Client: The target is barrier-to-autointegration factor-like protein, from therian mammals, and my binder is a nanobody.

Target sequence: MDHMSPRLRAFLSEPIGEKDVAWVDGISHELAINLVTKGFNKAYVLLGQFLLMHKREAEFQKWLICCCGATEFEARECSNCLKEWCSCFL

Starting nanobody: QVQLQESGGGLVQAGGSLRLSCAASGIAVSSARLAWYRQTPGKQRERIAIITTSGFERYVDSVKGRFTISRDDAKNTMYLQMNSLIPEDTAVYYCNLRDESSDDNEEFWGRGTQVTVSS

Predicted starting complex, target first:
């Protein structure tokens, strides 16, 4: 059984609320700055983008890398975090 | 094609325990978000427990500490262990499976099993 990262577990342990985008697992300080610049300042805004892409992780990861400057590692962790949130709360 | 079959319901005294089972065919429980819902007459069906594909569990407050959701991938079955039952737990219990292996997120439901808790 894979061990869930502490950051992911914390994110899933309460409603998404008004959390800043930096709360999403996988988001580094530099990536958070890029996301805020593009208008993705809250976790729920980034979740909205993921939902607009139909929860298609490969498409979301590609977008995050190509348009927001994420590394492949960051993109995979971020998409997993959002997918797990949807699994838990939707 | 996909079928879910609940079992283990029945009549139990307050303070007692029951274990509900939900056997799945046509889909692997390991690839799905699993949940238990319950419904009393005249009310909307409420989701009381979930377990994600990664094993993260979430419960509504009214059952936390008393109910435990689990799965056995080898038997392709999910469970709900219900302890310290109270009359308010009386309901029809449904298992629910949401397929997360595809974009459709198709959901499947069991037929339900009655749980009755007498005081």
């Amino acid at each position: 059984m894979d061990h869930m990262s502490p950051r992911l577990r914390a994110f899933l342990s309460e409603p998404i609320g008004e959390k800043d985008v930096a709360w999403v697992d996988g988001i580094s300080h530099e990536l958070a700055i890029n996301l805020v610049t593009k208008g993705f300042n809250k976790a729920y805004v980034l979740l909205g983008q993921f939902l607009l892409m139909h929860k298609r992780e490969a498409e979301f990861q590609k977008w995050l890398i190509c348009c927001c400057g994420a590394t492949e590692f960051e993109a995979r962790e971020c998409s997993n975090c959002l997918k797990e949130w949807c699994s838990c709360f939707l | 094609q996909v079928q879910l079959q609940e079992s283990g319901g029945g009549l139990v005294q307050a303070g007692g325990s029951l274990r509900l089972s939900c056997a799945a065919s046509g889909i692997a429980v390991s690839s799905a978000r699993l949940a238990w819902y319950r419904q009393t007459p005249g009310k909307q069906r409420e989701r009381i427990a979930i377990i994600t594909t990664s094993g993260f569990e979430r419960y509504v407050d009214s059952v936390k500490g008393r109910f435990t959701i689990s799965r056995d991938d080898a038997k392709n079955t999910m469970y709900l262990q219900m302890n310290s039952l109270i009359p308010e737990d009386t309901a029809v219990y449904y298992c629910n499976l949401r397929d997360e292996s595809s974009d459709d997120n198709e959901e499947f439901w069991g037929r339900g099993t009655q749980v009755t808790v007498s005081s």

Where does it sit?

Consultant: Mainly on the target's last helix and tail, from Glu84 to Leu90, flanked by hydrophobic Met4 and Leu12 and by basic Lys55 and Arg56. Every structure and binding effect here is computed, not measured. Numbering runs sequentially along each chain, without an antibody scheme.

Client: Take F56Y/D103E. Binder Phe56, in CDR2, rests on target Met4, Leu12 and Cys88, and Asp103, in CDR3, forms a salt bridge with target Arg56. What outcome for binding would you anticipate?

Consultant: Essentially no predicted change. Tyr56 touches the same residues and Glu103 keeps the bridge, so the ring and the charge probably do their old jobs. The starting design remains the parent sequence, the one each new design is built on.

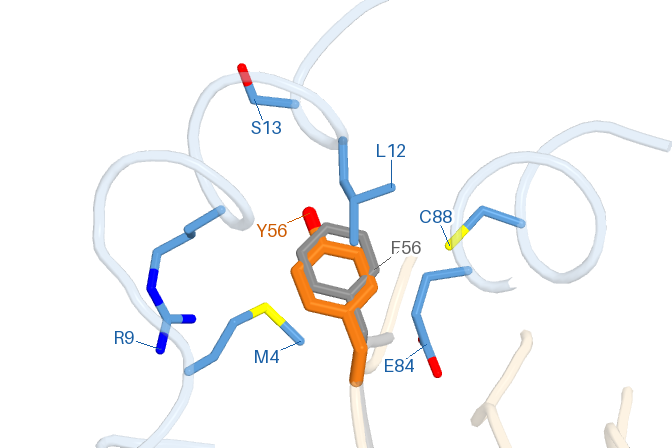
F56Y, with the old side chain gray and the new one orange, near target Met4, Leu12 and Cys88 in blue. These views use one predicted model apiece and draw its polar contacts as dashes; the text follows the consensus of the predictions, so the two can differ.

Client: In CDR3, Asn105 hydrogen-bonds to target Lys55, while Glu106 has no lasting contact. What does N105E/E106P do to affinity?

Consultant: It is predicted to raise it, and this becomes the parent sequence. Glu105 forms salt bridges with target Lys55 and Lys83, a plausible gain over a neutral amide. Pro106 stays off the target but might stiffen the loop, so neither edit gets sole credit.

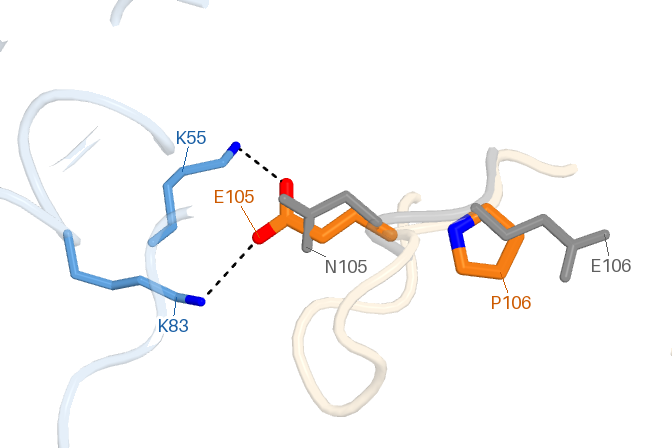
N105E/E106P with target Lys55 and Lys83.

Client: In CDR2, Thr53 grazes target Glu84 and Arg58 lies against target Phe89. Rank T53M/R58E against the parent sequence: which binds more strongly?

Consultant: The parent sequence, by prediction, so it stays. Neither new residue holds a contact, and binder Arg33 loses its hydrogen bond to the backbone of target Ser87. Losing the long arginine against Phe89 may be the cost, though the edits aren't separated.

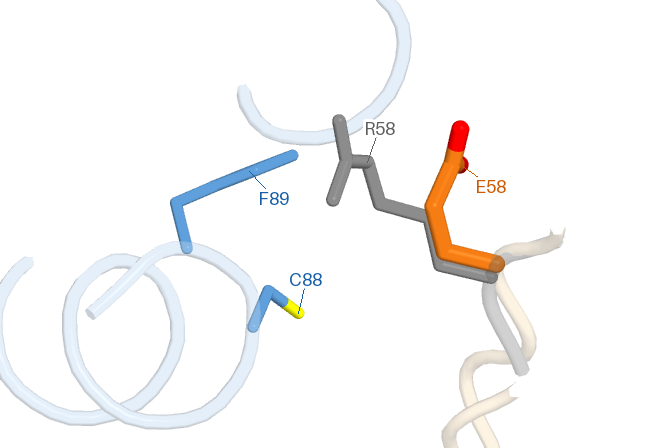
R58E with target Cys88 and Phe89.

Client: Arg33, in CDR1, leans on target Ser87 and hydrogen-bonds to the backbones of Ser87 and Leu90. Binder Asp103 pairs with target Arg56. Would R33G/D103S tighten or loosen the grip?

Consultant: Loosen it, as modelled. Both positions let go, and binder Arg98 loses its bond to Leu90. Binder Glu100 gains a backbone hydrogen bond with target Lys83 but sits near the like charge of target Glu84. Either edit could be responsible.

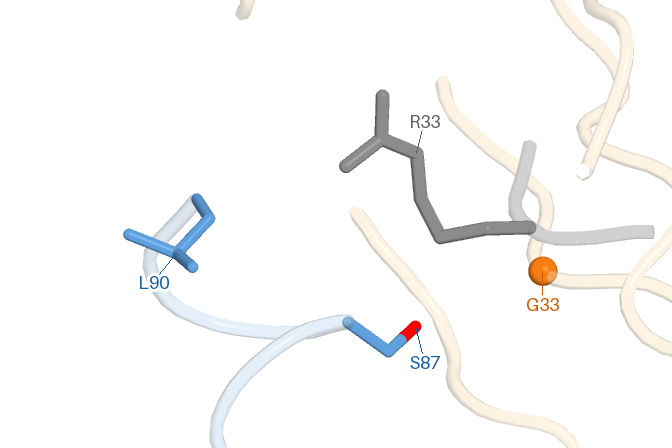
R33G with target Ser87 and Leu90.

Client: Is binding worse or better with R33V alone, replacing that same partner of Ser87 and Leu90?

Consultant: Worse, the prediction says. Val33 only brushes Ser87, and the links from binder Arg98 to target Leu90 and binder Asp103 to target Arg56 disappear. Neither valine nor glycine offers side-chain hydrogen bonds, which suggests that Arg33 helps hold the target's tail in place.

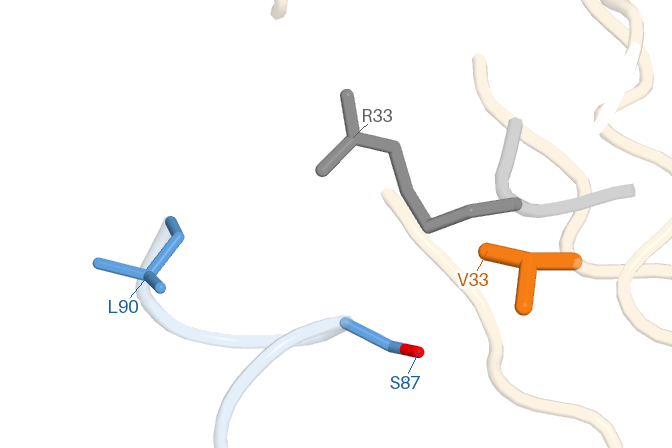
R33V with target Ser87 and Leu90.

Client: Thr52, in CDR2, hydrogen-bonds to target Glu84 and touches Ser87, and binder Asp103 has its bridge to target Arg56. Can you tell me whether T52F/D103Y improves or worsens binding?

Consultant: It greatly worsens predicted binding. No reliable placement emerges, so there are no new contacts to read. Phenylalanine may be too bulky against the helix, and tyrosine lacks the charge for the bridge.

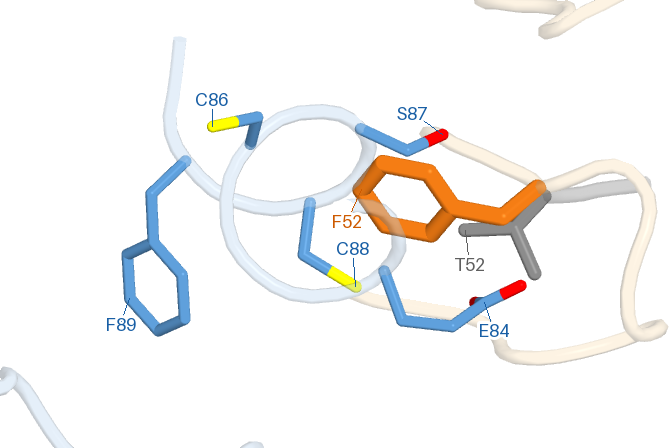
T52F laid onto the earlier design's pose, near target Glu84, Ser87 and Cys88.

Client: What would you anticipate from T52I alone, given that threonine's hydrogen bond to target Glu84?

Consultant: A predicted improvement, and Ile52 joins the parent sequence. It nestles against target Glu84, Ser87 and Cys88. Isoleucine branches like threonine but adds nonpolar surface, which apparently outweighs losing both the hydrogen bond and the bridge from binder Glu105 to target Lys83.

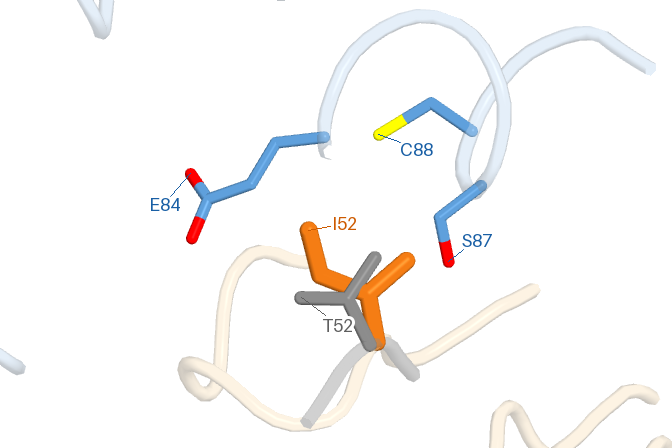
T52I with target Glu84, Ser87 and Cys88.

Client: Binder Glu105 still pairs with target Lys55. What does E105Y do to affinity?

Consultant: It lowers the computed affinity. Tyr105 lies along Lys55 without a salt bridge, although binder Arg98 gains a bond to the backbone of target Cys86. This basic patch seems to prefer an opposite charge to a ring.

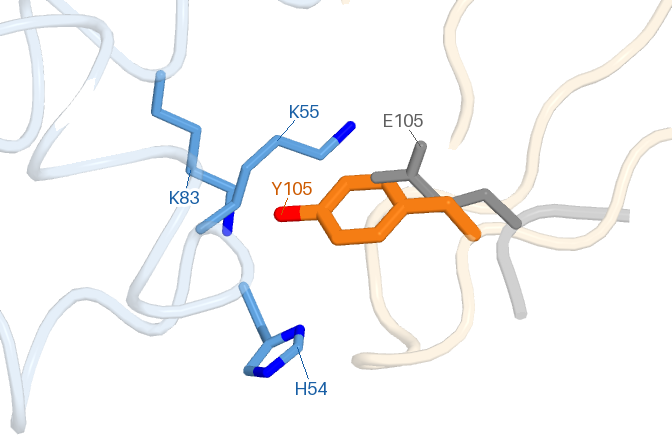
E105Y with target His54, Lys55 and Lys83.

Client: Arg98, in CDR3, hydrogen-bonds to the backbone of target Leu90. Which binds more strongly, R98I or the parent sequence?

Consultant: The parent sequence, by a wide predicted margin. Ile98 makes no stable contact. Leu90 ends the target chain as given, and a long, positive hydrogen-bond donor probably suits its exposed oxygens in a way isoleucine cannot.

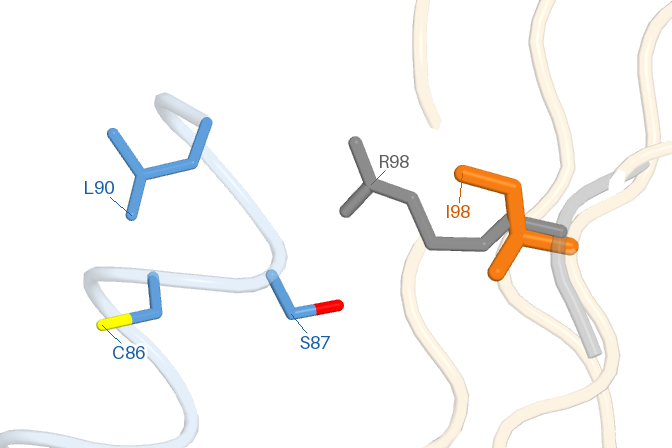
R98I with target Cys86, Ser87 and Leu90.

Client: Gly55, in CDR2, has no regular partner, while its neighbor Phe56 covers target Met4, Leu12 and Cys88. Would G55V/F56S tighten or loosen the grip?

Consultant: The modelled grip loosens sharply, leaving no dependable arrangement of the complex. Serine could leave the hydrophobic patch uncovered, and valine could strain the loop, but their shares are unknown.

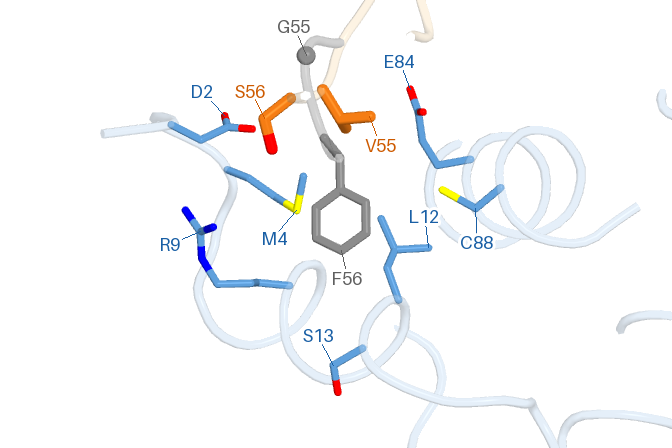
G55V/F56S with target Met4, Leu12 and Cys88.

Client: Is binding worse or better with just G55W, at that noncontacting glycine?

Consultant: Far worse in the prediction, again without a trustworthy placement. So a residue can matter without touching the target. Glycine may allow a turn that other residues resist, or there may be no room for a large side chain.

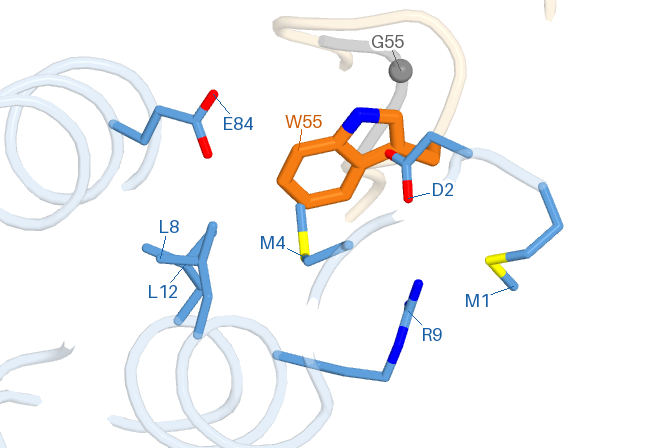
G55W laid onto the earlier design's pose, near target Met1, Met4 and Leu12.

Client: G55H/R58I changes that glycine along with binder Arg58, which now touches target Phe89 and hydrogen-bonds to the backbone of target Ser13. Does it improve or worsen binding?

Consultant: It is expected to worsen it greatly. His55 skims target Met1. Ile58 sits against target Cys88 and Phe89 but loses the Ser13 bond, and binder Arg47 loses one to the Cys88 backbone. This fits a need for glycine, arginine or both.

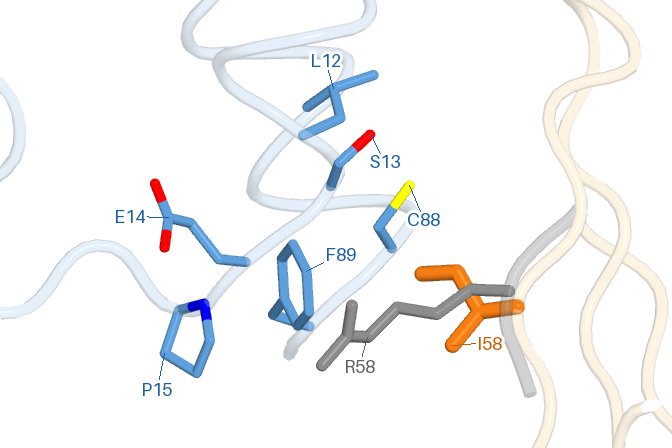
R58I with target Ser13, Cys88 and Phe89.

Client: Back to binder Phe56, on target Met4, Leu12 and Cys88. What does F56R do to affinity?

Consultant: Predicted affinity falls steeply. The new arginine still reaches Met4 and Leu12 and even forms a salt bridge with target Glu84, but it leaves Cys88. Since the tyrosine design held steady, this patch probably wants an aromatic ring more than an added charge pair.

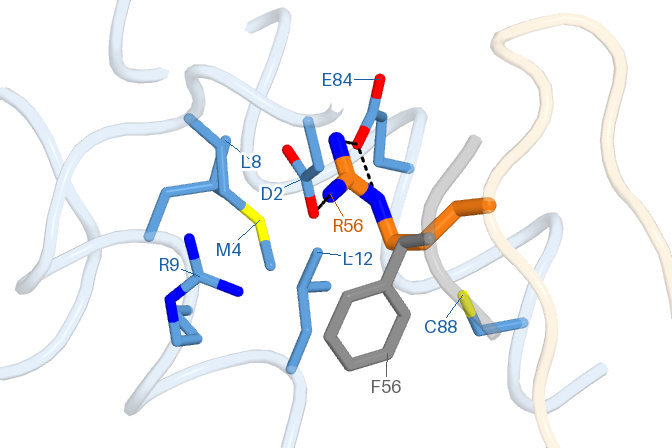
F56R with target Met4, Leu12, Glu84 and Cys88.

Client: Binder Ile52 touches target Glu84, Ser87 and Cys88, and binder Arg58 meets target Ser13 and Phe89. How does I52L/R58I rank against the parent sequence?

Consultant: The parent sequence is computed to be much stronger. Leu52 loses contact with Glu84, and binder Ser54 loses its hydrogen bond there. Ile58 again trades Ser13 for Cys88, and a restored bridge from binder Glu105 to target Lys83 doesn't compensate. Both Ile58 designs fare badly, which casts suspicion on it without isolating it.

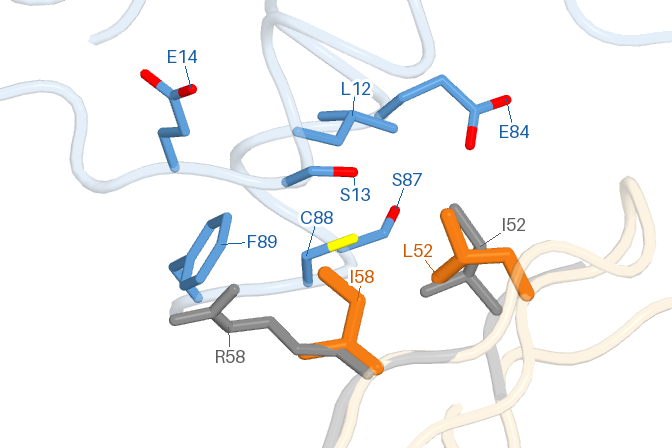
I52L/R58I with target Ser13, Glu84, Cys88 and Phe89.

Client: Ile50, in CDR2, rests on target Cys88, and binder Asp103 now only grazes target Arg56. Would I50L/D103E tighten or loosen the grip?

Consultant: Tighten it, by prediction, and both edits enter the parent sequence. Leu50 stays on Cys88, while Glu103 lies against Arg56 and forms a salt bridge. Binder Phe56 also gains contact with target Arg9, and binder Arg58 with Cys88. Glutamate's extra reach may help now that aspartate's bridge has lapsed, whereas in the neutral F56Y/D103E design there was already a bridge. Leu50 may contribute too.

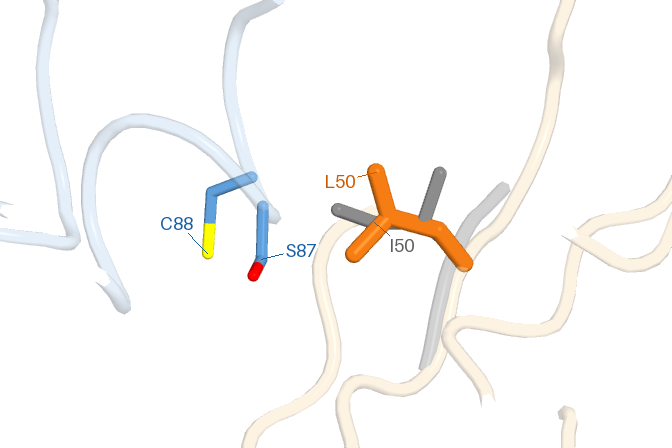
I50L with target Ser87 and Cys88.

Client: Binder Ile52 lies on target Glu84, Ser87 and Cys88, and Glu100, in CDR3, hydrogen-bonds to Ser87. Is binding worse or better with I52T/E100K?

Consultant: Much worse, as predicted, with no credible docking to inspect. Threonine undoes an earlier gain, yet previous designs docked with it. That points tentatively to the charge reversal, which may bring Lys100 too near the binder's arginines or target Lys83.

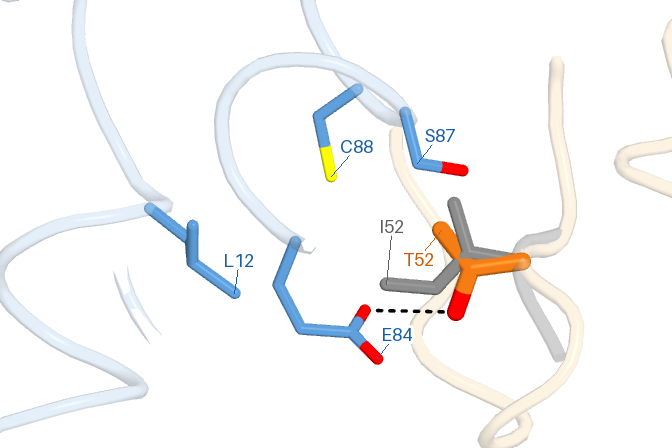
I52T with target Glu84, Ser87 and Cys88.

Client: Which design comes out best overall?

Consultant: The one carrying I50L/T52I/D103E/N105E/E106P. Its predicted binding is far better than the starting design's, and its interface is modelled with confidence.

Final sequence: QVQLQESGGGLVQAGGSLRLSCAASGIAVSSARLAWYRQTPGKQRERIALIITSGFERYVDSVKGRFTISRDDAKNTMYLQMNSLIPEDTAVYYCNLRDESSEDEPEFWGRGTQVTVSS

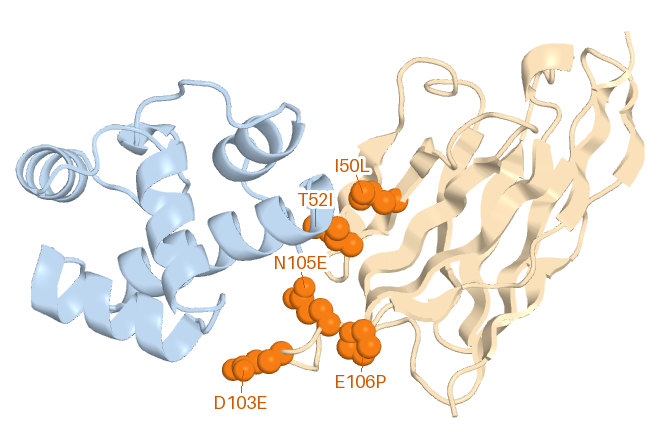
The whole final complex, with the target pale blue, the binder pale orange and side chains that differ from the start as orange spheres.

Client: So what does this target want from a binder?

Consultant: The predictions favor a nonpolar CDR2 surface around target Cys88: leucine at binder position 50, isoleucine at 52, and an aromatic ring at 56 that also covers target Met4 and Leu12. Around it, they favor arginines. Binder Arg98 and framework Arg47 bond to the backbone of the target's tail, Arg33 lies against target Ser87, and Arg58 spans from target Phe89 to the backbone of Leu12 and Ser13.

In CDR3, the favored design has glutamates at 103 and 105, facing target Arg56 and Lys55 respectively. Binder Ser54 and Glu100 add hydrogen bonds to target Glu84 and Ser87.

Single edits argue against short aliphatic replacements for binder Arg33 or Arg98, bulk at Gly55, arginine at 56 and tyrosine at 105. Paired edits warn, less directly, against replacing Arg58, or placing phenylalanine or leucine at 52 or lysine at 100.